# Antibody Fv substitutions against a DUF448 domain-containing protein

The target is a DUF448 domain-containing protein from Cellulomonadaceae.

Target sequence: MSTHVPIRSCVGCRTKDRRSALVRLVIDHRSDDHPVVTVDRSACAPGRGVWVHEHPRCLDRALTTRAFPRGLRTTRAVDLSQVTEWLHTIRR

Starting Fv, numbered sequentially along each chain: VH: QVQLVQSGAEVKKPGASVKVSCKASGYSFKYYAMGWFRQAPGQGLEWIGDIQIEVGITNYNEIFKGKATMTADTSTNTAYMELSSLRSEDTAVYYCSRRTNNNSLDYWGQGTLVTVSS VL: DIQMTQRPDSLSASVGDRVTMSCKSSQSLYDDFIFGDELTWYQQKPGQPPKLLIYWADTRESGVPDRFSGSGSGTDFTFTISSLQPEDIATYYCQNATYLHLTFGQGTKVEIK

In silico complex, binder last:
Amino acid sequence: MSTHVPIRSCVGCRTKDRRSALVRLVIDHRSDDHPVVTVDRSACAPGRGVWVHEHPRCLDRALTTRAFPRGLRTTRAVDLSQVTEWLHTIRR
Amino acid sequence: QVQLVQSGAEVKKPGASVKVSCKASGYSFKYYAMGWFRQAPGQGLEWIGDIQIEVGITNYNEIFKGKATMTADTSTNTAYMELSSLRSEDTAVYYCSRRTNNNSLDYWGQGTLVTVSS
Amino acid sequence: DIQMTQRPDSLSASVGDRVTMSCKSSQSLYDDFIFGDELTWYQQKPGQPPKLLIYWADTRESGVPDRFSGSGSGTDFTFTISSLQPEDIATYYCQNATYLHLTFGQGTKVEIK
Repeated sequence: MSTHVPIRSCVGCRTKDRRSALVRLVIDHRSDDHPVVTVDRSACAPGRGVWVHEHPRCLDRALTTRAFPRGLRTTRAVDLSQVTEWLHTIRR
Repeated sequence: QVQLVQSGAEVKKPGASVKVSCKASGYSFKYYAMGWFRQAPGQGLEWIGDIQIEVGITNYNEIFKGKATMTADTSTNTAYMELSSLRSEDTAVYYCSRRTNNNSLDYWGQGTLVTVSS
Repeated sequence: DIQMTQRPDSLSASVGDRVTMSCKSSQSLYDDFIFGDELTWYQQKPGQPPKLLIYWADTRESGVPDRFSGSGSGTDFTFTISSLQPEDIATYYCQNATYLHLTFGQGTKVEIK
């Protein structure tokens, strides 16, 4: 058993958890208009990331507080449609 | 060039309603939040609420719940704030402002004076 | 809600003076997700809307003269005009930028002697 377990904070509920219990989001700059906040399930995408529990309450709180763009430290507009679709999916 | 142009001054009697518009240009309106504030003569700034247009989330200062209603029309890039049941203490300059992702207010409308008097 | 208290309420200074004012918050504005303090400063001249000067406690907005600066962390913040100019007559506001409820301090009015 590892004596070193990576810990991250959920941007929704602001509690700490093992990194393995959280889902990473990053900014995808492929769009030429607005960067897209993208779910990075492999946690391998380059750049700054934020972490969230895959739970409706945590995603809803993160959207309400704009925690994704705040935690990614971007002042420019971002497209959140992947996150809202994700929330729709897990509420079913 | 980011620009927020508000509707003109209004004079209202107590009990009436007013709807202030804020037309945005020069940026992608849908992907920012719009905040609403007021400033009574000689006073500081008071937050009324904001609307996150893309996701359809509104947040109101508790003292304005049931009194203020914020909407947005993406086809005209215009945000609206309606204030109901006006009283003389609602006399103020009303501002719209673009809220950035760090919650700073980087562009402001010119202000709309709403005067409530009998 | 986080309450923002500014000191002094007003001040009077000569052209060329160094001017400082403080802003205190009822809770820390430090956010460990961004590793920074979410405190913003605005200038408001009579008859005009507020103008953004400083965000993240110490970062100047583009086009803002370098005589304007911000400092501090946690609950205690300072705004400085290094050499007061006649056009700097205004009321200066700090703003909590950490949460949905965007609270402002009551303002510090700056006048020329």

All structures and outcomes here come from computation, and none is measured experimentally.

## Trial 1: heavy p.Asn102Gly

Heavy Asn102, in CDR-H3, only grazes target Thr75. The binder is altered by p.Asn102Gly, and its predicted grip is thereby greatly loosened. No reliable pose emerges. So slight a contact hardly explains this; glycine may make the loop too flexible.

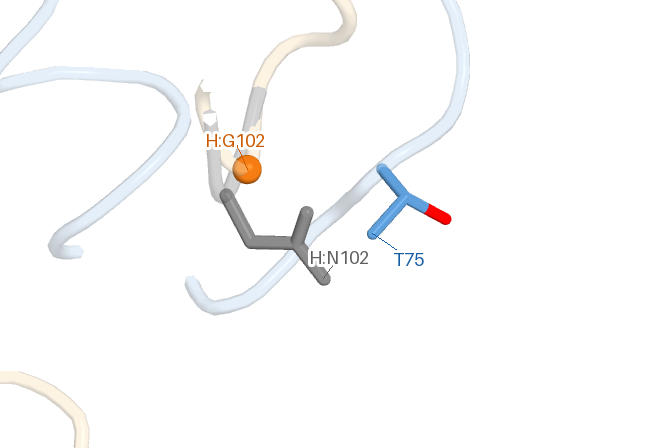
Heavy p.Asn102Gly beside target Thr75, with the old side chain gray, the new orange and target residues blue. In every panel, a dashed line is a polar contact in that particular model; the discussion ignores those that don't recur across predictions.

## Trial 2: light p.Leu100Phe

Light Leu100, in CDR-L3, rests against target Thr64. What happens to predicted binding with p.Leu100Phe is that it goes down. The placement becomes uncertain, perhaps because a rigid ring fits poorly here.

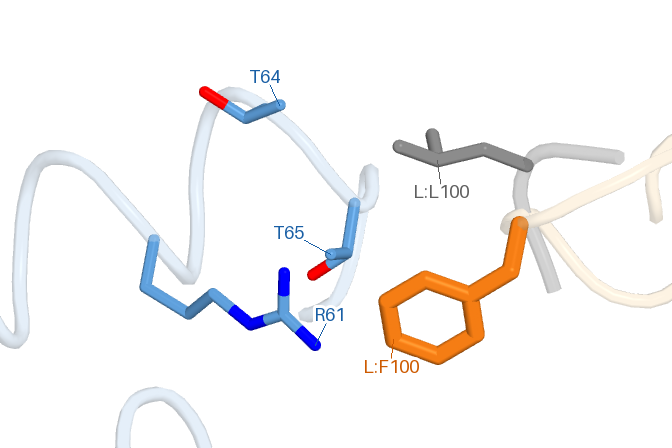
Light p.Leu100Phe with target Arg61, Thr64 and Thr65.

## Trial 3: heavy p.Tyr31Thr + light p.Phe33Trp + light p.Leu100Tyr

Heavy Tyr31 (CDR-H1) lies against target His34, Ala77 and Asp79. Light Phe33 (CDR-L1) covers target Ser9, Val11 and Arg14, and light Leu100 meets target Thr64. In terms of predicted binding, the combination is a long step backward from the incumbent. The complex is unresolved and the blame cannot be divided, although a ring at light 100 again accompanies a loss.

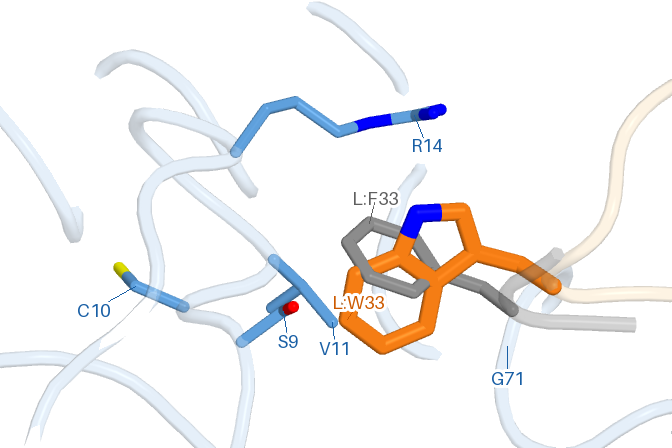
Light p.Phe33Trp with target Ser9, Val11 and Arg14.

## Trial 4: light p.Phe33Ile

Light Phe33 spans target Ser9, Val11 and Arg14. Substituting isoleucine improves predicted binding, and this design becomes the incumbent. Ile33 keeps the Val11 and Arg14 contacts. Light Asp32 gains a salt bridge to target Arg14, while light Ile34 stops packing against target Arg73. The smaller hydrophobe may help the neighbouring charges pair.

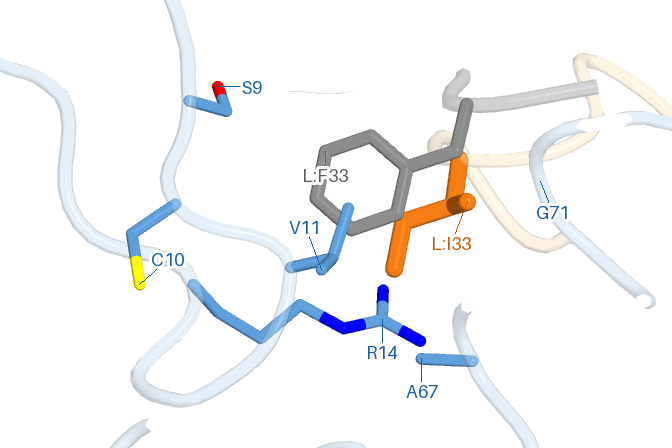
Light p.Phe33Ile with target Ser9, Val11 and Arg14.

## Trial 5: light p.Ile33Gln + p.Glu38Phe + p.Tyr99Gln

On the light chain, Ile33 touches target Val11 and Arg14, Glu38 pairs with target Arg70, and Tyr99 leans on target Thr65 and Arg70. For this binder, the trio severely hinders predicted binding. No dependable arrangement is found. Removing a salt bridge and nonpolar packing could both contribute.

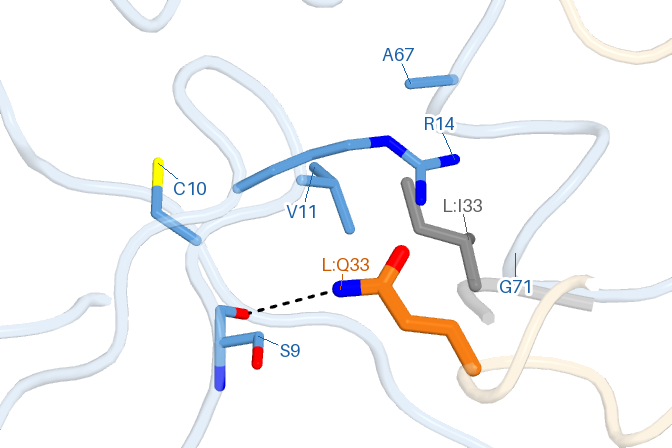
Light p.Ile33Gln with target Val11 and Arg14.

## Trial 6: heavy p.Asn103Gly + light p.Ile33Phe

Heavy Asn103 (CDR-H3) brushes target Arg66 and Arg70, and light Ile33 contacts target Val11 and Arg14. The pair, applied to this binder, yields one predicted to be roughly equivalent to the incumbent, which stays.

Gly103 makes no lasting contact. Phe33 regains target Ser9 and adds a backbone hydrogen bond to target Arg48. Light Tyr99 reaches target Arg66, but the light Asp32 salt bridge disappears. These changes may cancel.

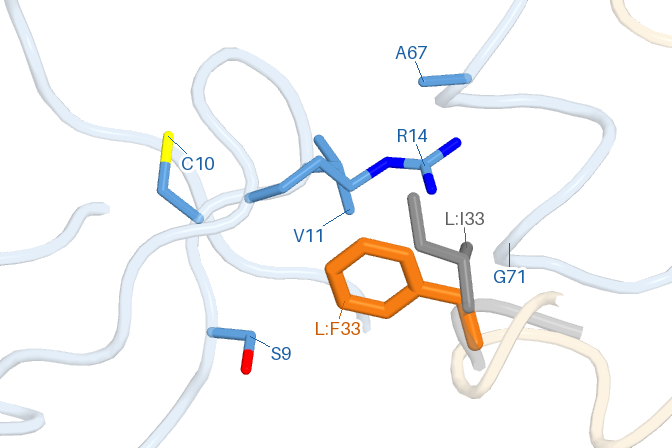
Light p.Ile33Phe with target Ser9, Val11 and Arg14.

## Trial 7: heavy p.Gln52Met

Heavy Gln52 (CDR-H2) hydrogen-bonds to target Arg66 and the backbone of target Leu63 and Thr64. With p.Gln52Met, the binder's modelled grip is sharply loosened. Its position becomes uncertain, probably because methionine has similar length but lacks the bonding amide.

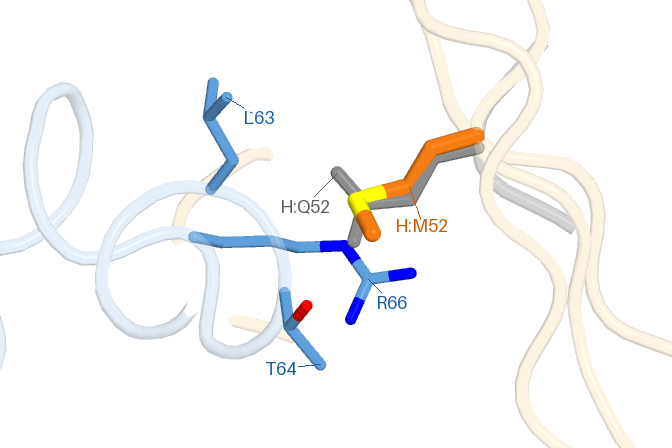
Heavy p.Gln52Met with target Leu63, Thr64 and Arg66.

## Trial 8: heavy p.Asn103Phe

Heavy Asn103 sits at the edge of target Arg66 and Arg70. With p.Asn103Phe, predicted binding goes down steeply. The ring contacts both arginines and target Thr65, and light Trp56 meets target Thr75. However, heavy Gln52, Glu54 and Val55 lose contacts with target Leu63, Ser81 and Leu80, respectively. The added bulk may shift CDR-H2 out of place.

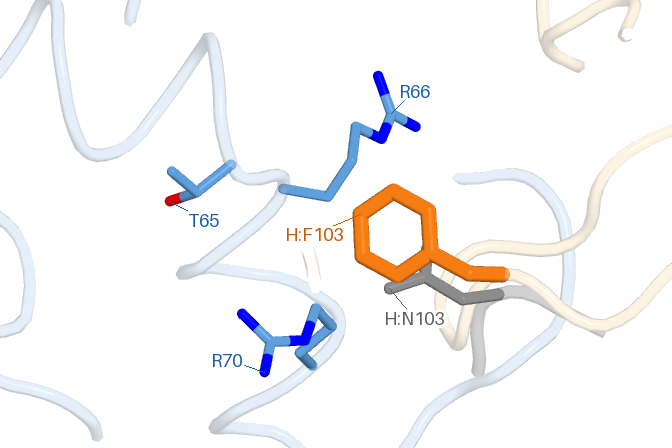
Heavy p.Asn103Phe with target Thr65, Arg66 and Arg70.

## Trial 9: heavy p.Gln52Met + p.Asn103Lys

Heavy Gln52 bonds to target Leu63, Thr64 and Arg66, while heavy Asn103 skims target Arg66 and Arg70. For predicted binding, the pair is a major step backward, with no trustworthy pose. Lysine may repel the arginines, but Met52 alone already causes a large loss.

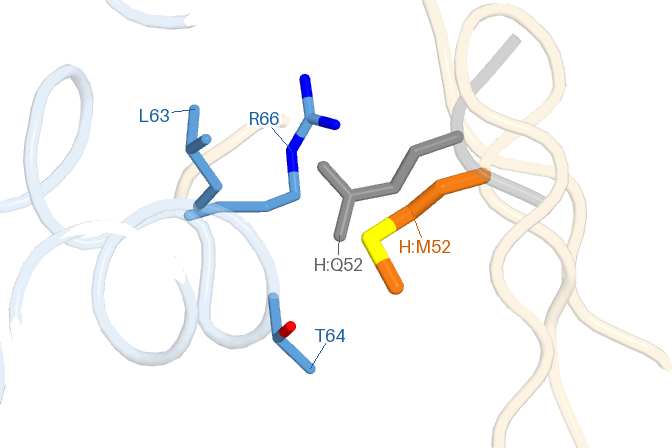
Heavy p.Gln52Met with target Leu63, Thr64 and Arg66.

## Trial 10: heavy p.Val55Ile

Heavy Val55 (CDR-H2) nestles against target Leu80 and Thr84. The substitution has essentially no effect on predicted binding, and the incumbent stays. Ile55 keeps Thr84 and trades Leu80 for target Leu63, apparently an even hydrophobic exchange.

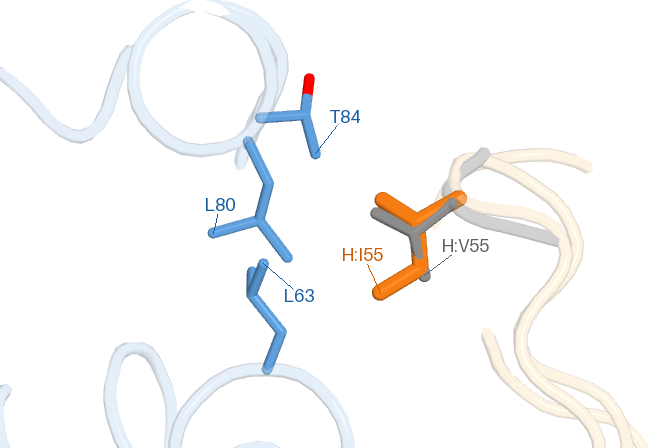
Heavy p.Val55Ile with target Leu63, Leu80 and Thr84.

## Trial 11: heavy p.Ile57Tyr + p.Asn101Thr

Heavy Ile57 (CDR-H2) lies on target Leu63 and Thr64. Heavy Asn101 (CDR-H3) touches target Pro69 and hydrogen-bonds to target Arg66 and the backbone of Thr74 and Arg76. For this binder, the pair greatly hinders computed binding.

Tyr57 keeps the packing and adds a bond to target Asp60. Thr101 retains Pro69 and Thr74 but loses both arginines, and heavy Gln52 loses its bond to Arg66. The thinner polar network may be responsible, though neither substitution is isolated.

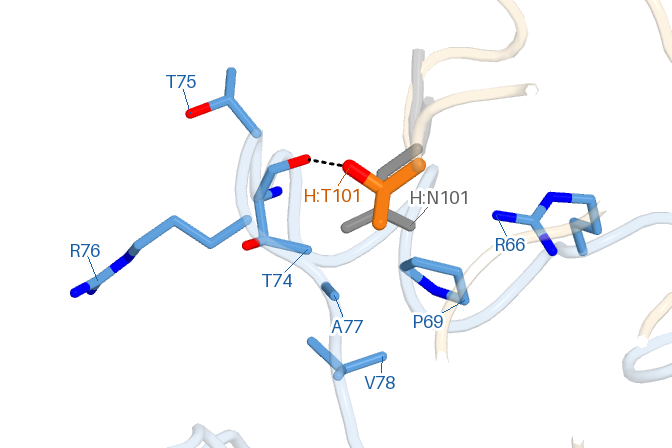
Heavy p.Asn101Thr with target Arg66, Pro69, Thr74 and Arg76.

## Trial 12: heavy p.Asn103Asp

Heavy Asn103 makes only glancing contact with target Arg66 and Arg70. Applied to this binder, p.Asn103Asp yields a tighter predicted binder, the new incumbent. Asp103 forms salt bridges with both arginines. Heavy Thr100 gains a backbone bond to Arg66, while heavy Gln52 and Asn101 lose their bonds to it. Negative charge without added bulk probably suits this basic patch.

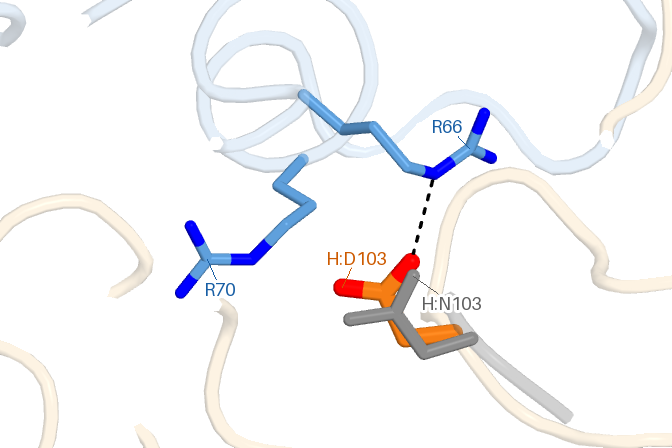
Heavy p.Asn103Asp with target Arg66 and Arg70.

## Trial 13: heavy p.Tyr31Trp

Heavy Tyr31 now touches target His34 and Asp79. The binder is altered by p.Tyr31Trp, and its expected grip is much loosened. Trp31 keeps both partners, but heavy Glu54 loses contacts with target Asp79 and Ser81, and heavy Val55 leaves target Leu80. The larger ring may push CDR-H2 away.

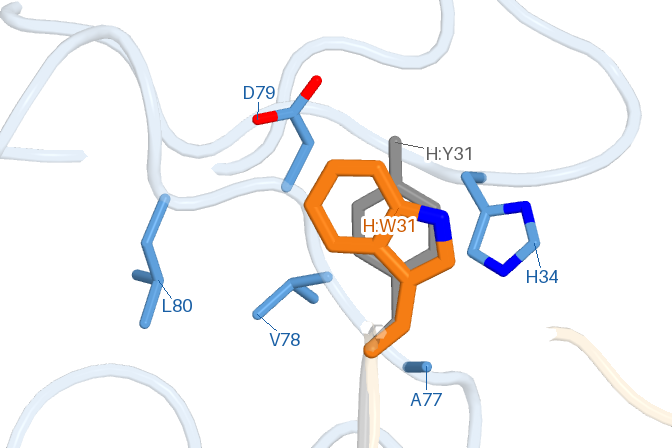
Heavy p.Tyr31Trp with target His34, Asp79 and Leu80.

## Trial 14: heavy p.Tyr31Thr + light p.Ile33Leu

Heavy Tyr31 rests on target His34 and Asp79, and light Ile33 on target Val11 and Arg14. With both substituted, predicted binding goes far down and no convincing complex forms. Losing the tyrosine ring is the more drastic change and the likelier cause, but it is never tested alone.

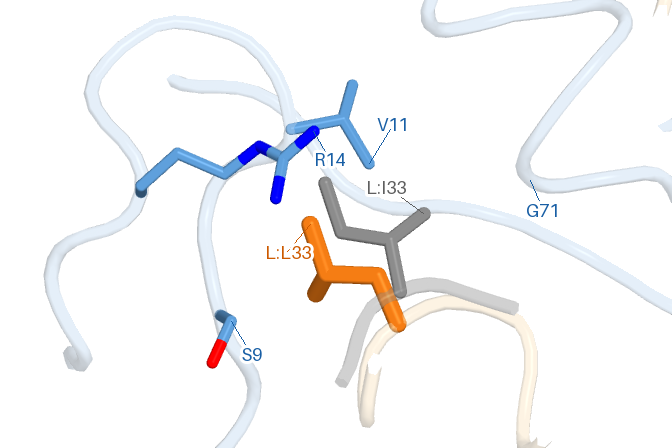
Light p.Ile33Leu with target Val11 and Arg14.

## Trial 15: heavy p.Glu54Gln + p.Thr100Leu

Heavy Glu54 (CDR-H2) bonds to the backbone of target Leu80 and Ser81, close to the like-charged target Asp79. The backbone of heavy Thr100 (CDR-H3) bonds to target Arg66. In terms of predicted binding, the pair is an improvement over the incumbent and replaces it.

Gln54 bonds to the backbone of target Val78 and Leu80, and Leu100 settles on target Thr75. Heavy Tyr32 gains contacts with target Arg76 and Ala77, and heavy Asp50 pairs with Arg66. Heavy Asn101 loses its bond to target Thr74, and heavy Asp103 its packing against target Arg70. Relieved repulsion and new packing may both help.

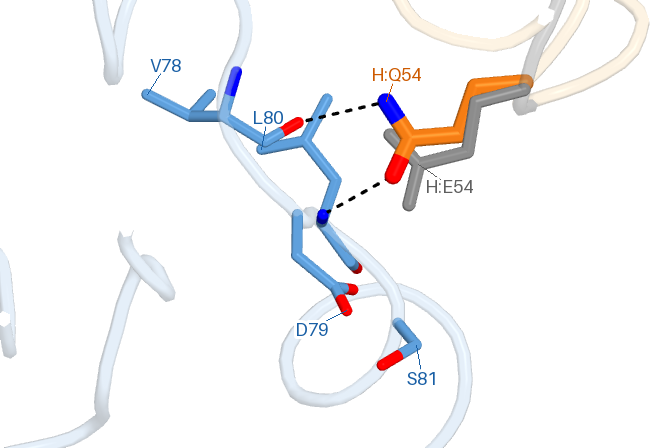
Heavy p.Glu54Gln with target Val78, Asp79, Leu80 and Ser81.

## Trial 16: light p.Ile33Phe

Light Ile33 now reaches target Ser9, Val11 and Arg14. Restoring phenylalanine has no appreciable effect on predicted binding, so Ile33 stays. Phe33 keeps those contacts and adds a backbone bond to target Arg48, while light Ile34 loses target Arg70. Isoleucine's earlier advantage seems to depend on its surroundings.

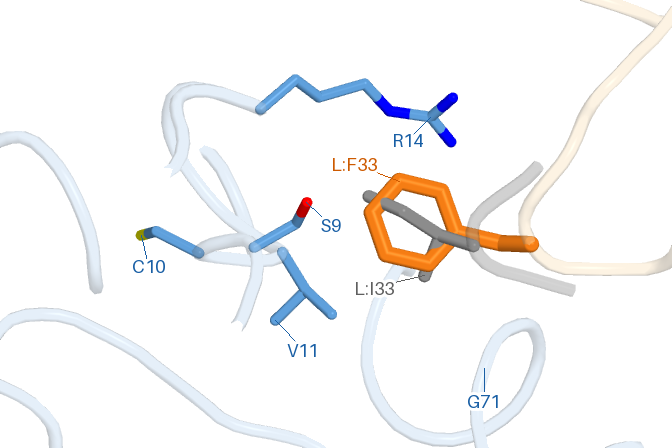
Light p.Ile33Phe with target Ser9, Val11 and Arg14.

## Trial 17: heavy p.Arg99Ser + heavy p.Asp103Asn + light p.Tyr99Pro

Heavy Arg99 (CDR-H3) presses against the like-charged target Arg66. Heavy Asp103 pairs with target Arg66 and Arg70, and light Tyr99 (CDR-L3) touches target Arg14 and Thr65. For this binder, the combination helps predicted binding and is carried forward.

Ser99 hydrogen-bonds to Arg66, as does the heavy Leu100 backbone, while Asn103 only grazes it. Pro99 meets Thr65 and Arg70, and light Ile33 loses target Val11. Removing the positive charge may make Asp103 dispensable, though the contributions cannot be separated.

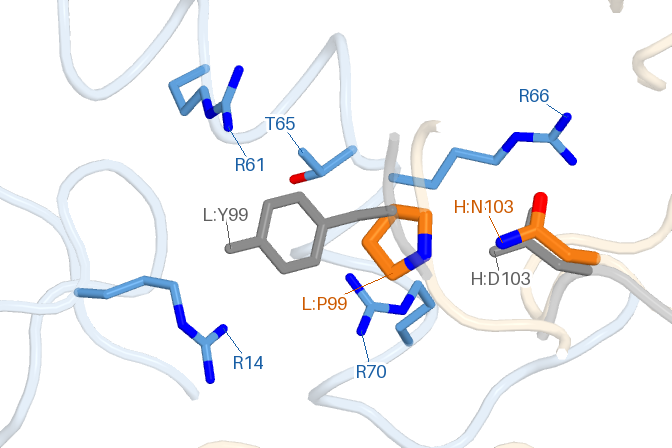
Light p.Tyr99Pro and heavy p.Asp103Asn with target Thr65, Arg66 and Arg70.

## The final design

The best design overall comes from trial 17. It carries heavy p.Glu54Gln + p.Arg99Ser + p.Thr100Leu and light p.Phe33Ile + p.Tyr99Pro, with heavy 103 back to asparagine. Its interface is confidently modelled, and its predicted binding is far better than at the start.

Final sequence: VH: QVQLVQSGAEVKKPGASVKVSCKASGYSFKYYAMGWFRQAPGQGLEWIGDIQIQVGITNYNEIFKGKATMTADTSTNTAYMELSSLRSEDTAVYYCSRSLNNNSLDYWGQGTLVTVSS VL: DIQMTQRPDSLSASVGDRVTMSCKSSQSLYDDIIFGDELTWYQQKPGQPPKLLIYWADTRESGVPDRFSGSGSGTDFTFTISSLQPEDIATYYCQNATPLHLTFGQGTKVEIK

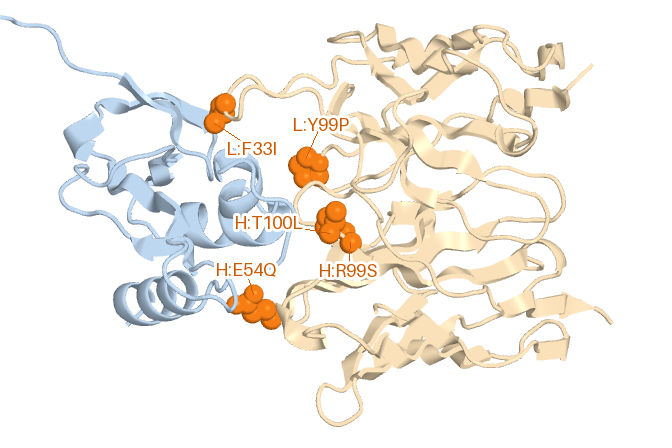
The final complex, target pale blue and binder pale orange, with side chains that differ from the start as orange spheres.

## What this target wants

The predictions favor acidic and polar partners for the target's arginines. Light Asp31, Asp32 and Glu38 serve target Arg14 and Arg70, heavy Asp50 and Ser99 serve target Arg66, and heavy Asp106 serves target Arg76. Amides at heavy 52, 54 and 101 suit the target's exposed backbone at Leu63–Thr64 and from Thr75 to Leu80.

Moderate hydrophobes are favored for packing: isoleucine or phenylalanine at light 33 against target Arg14, valine or isoleucine at heavy 55 by target Leu63 and Leu80, and leucine at heavy 100 on target Thr75. Heavy Tyr31, facing target His34 and Asp79, is best kept.

The predictions disfavor methionine at heavy 52, glycine at heavy 102, and added aromatic bulk at heavy 31, heavy 103 or light 100. Combined substitutions also suggest avoiding like charges beside target Arg66 and Asp79. A new local contact appears to be worth little if it costs CDR-H2 its hold.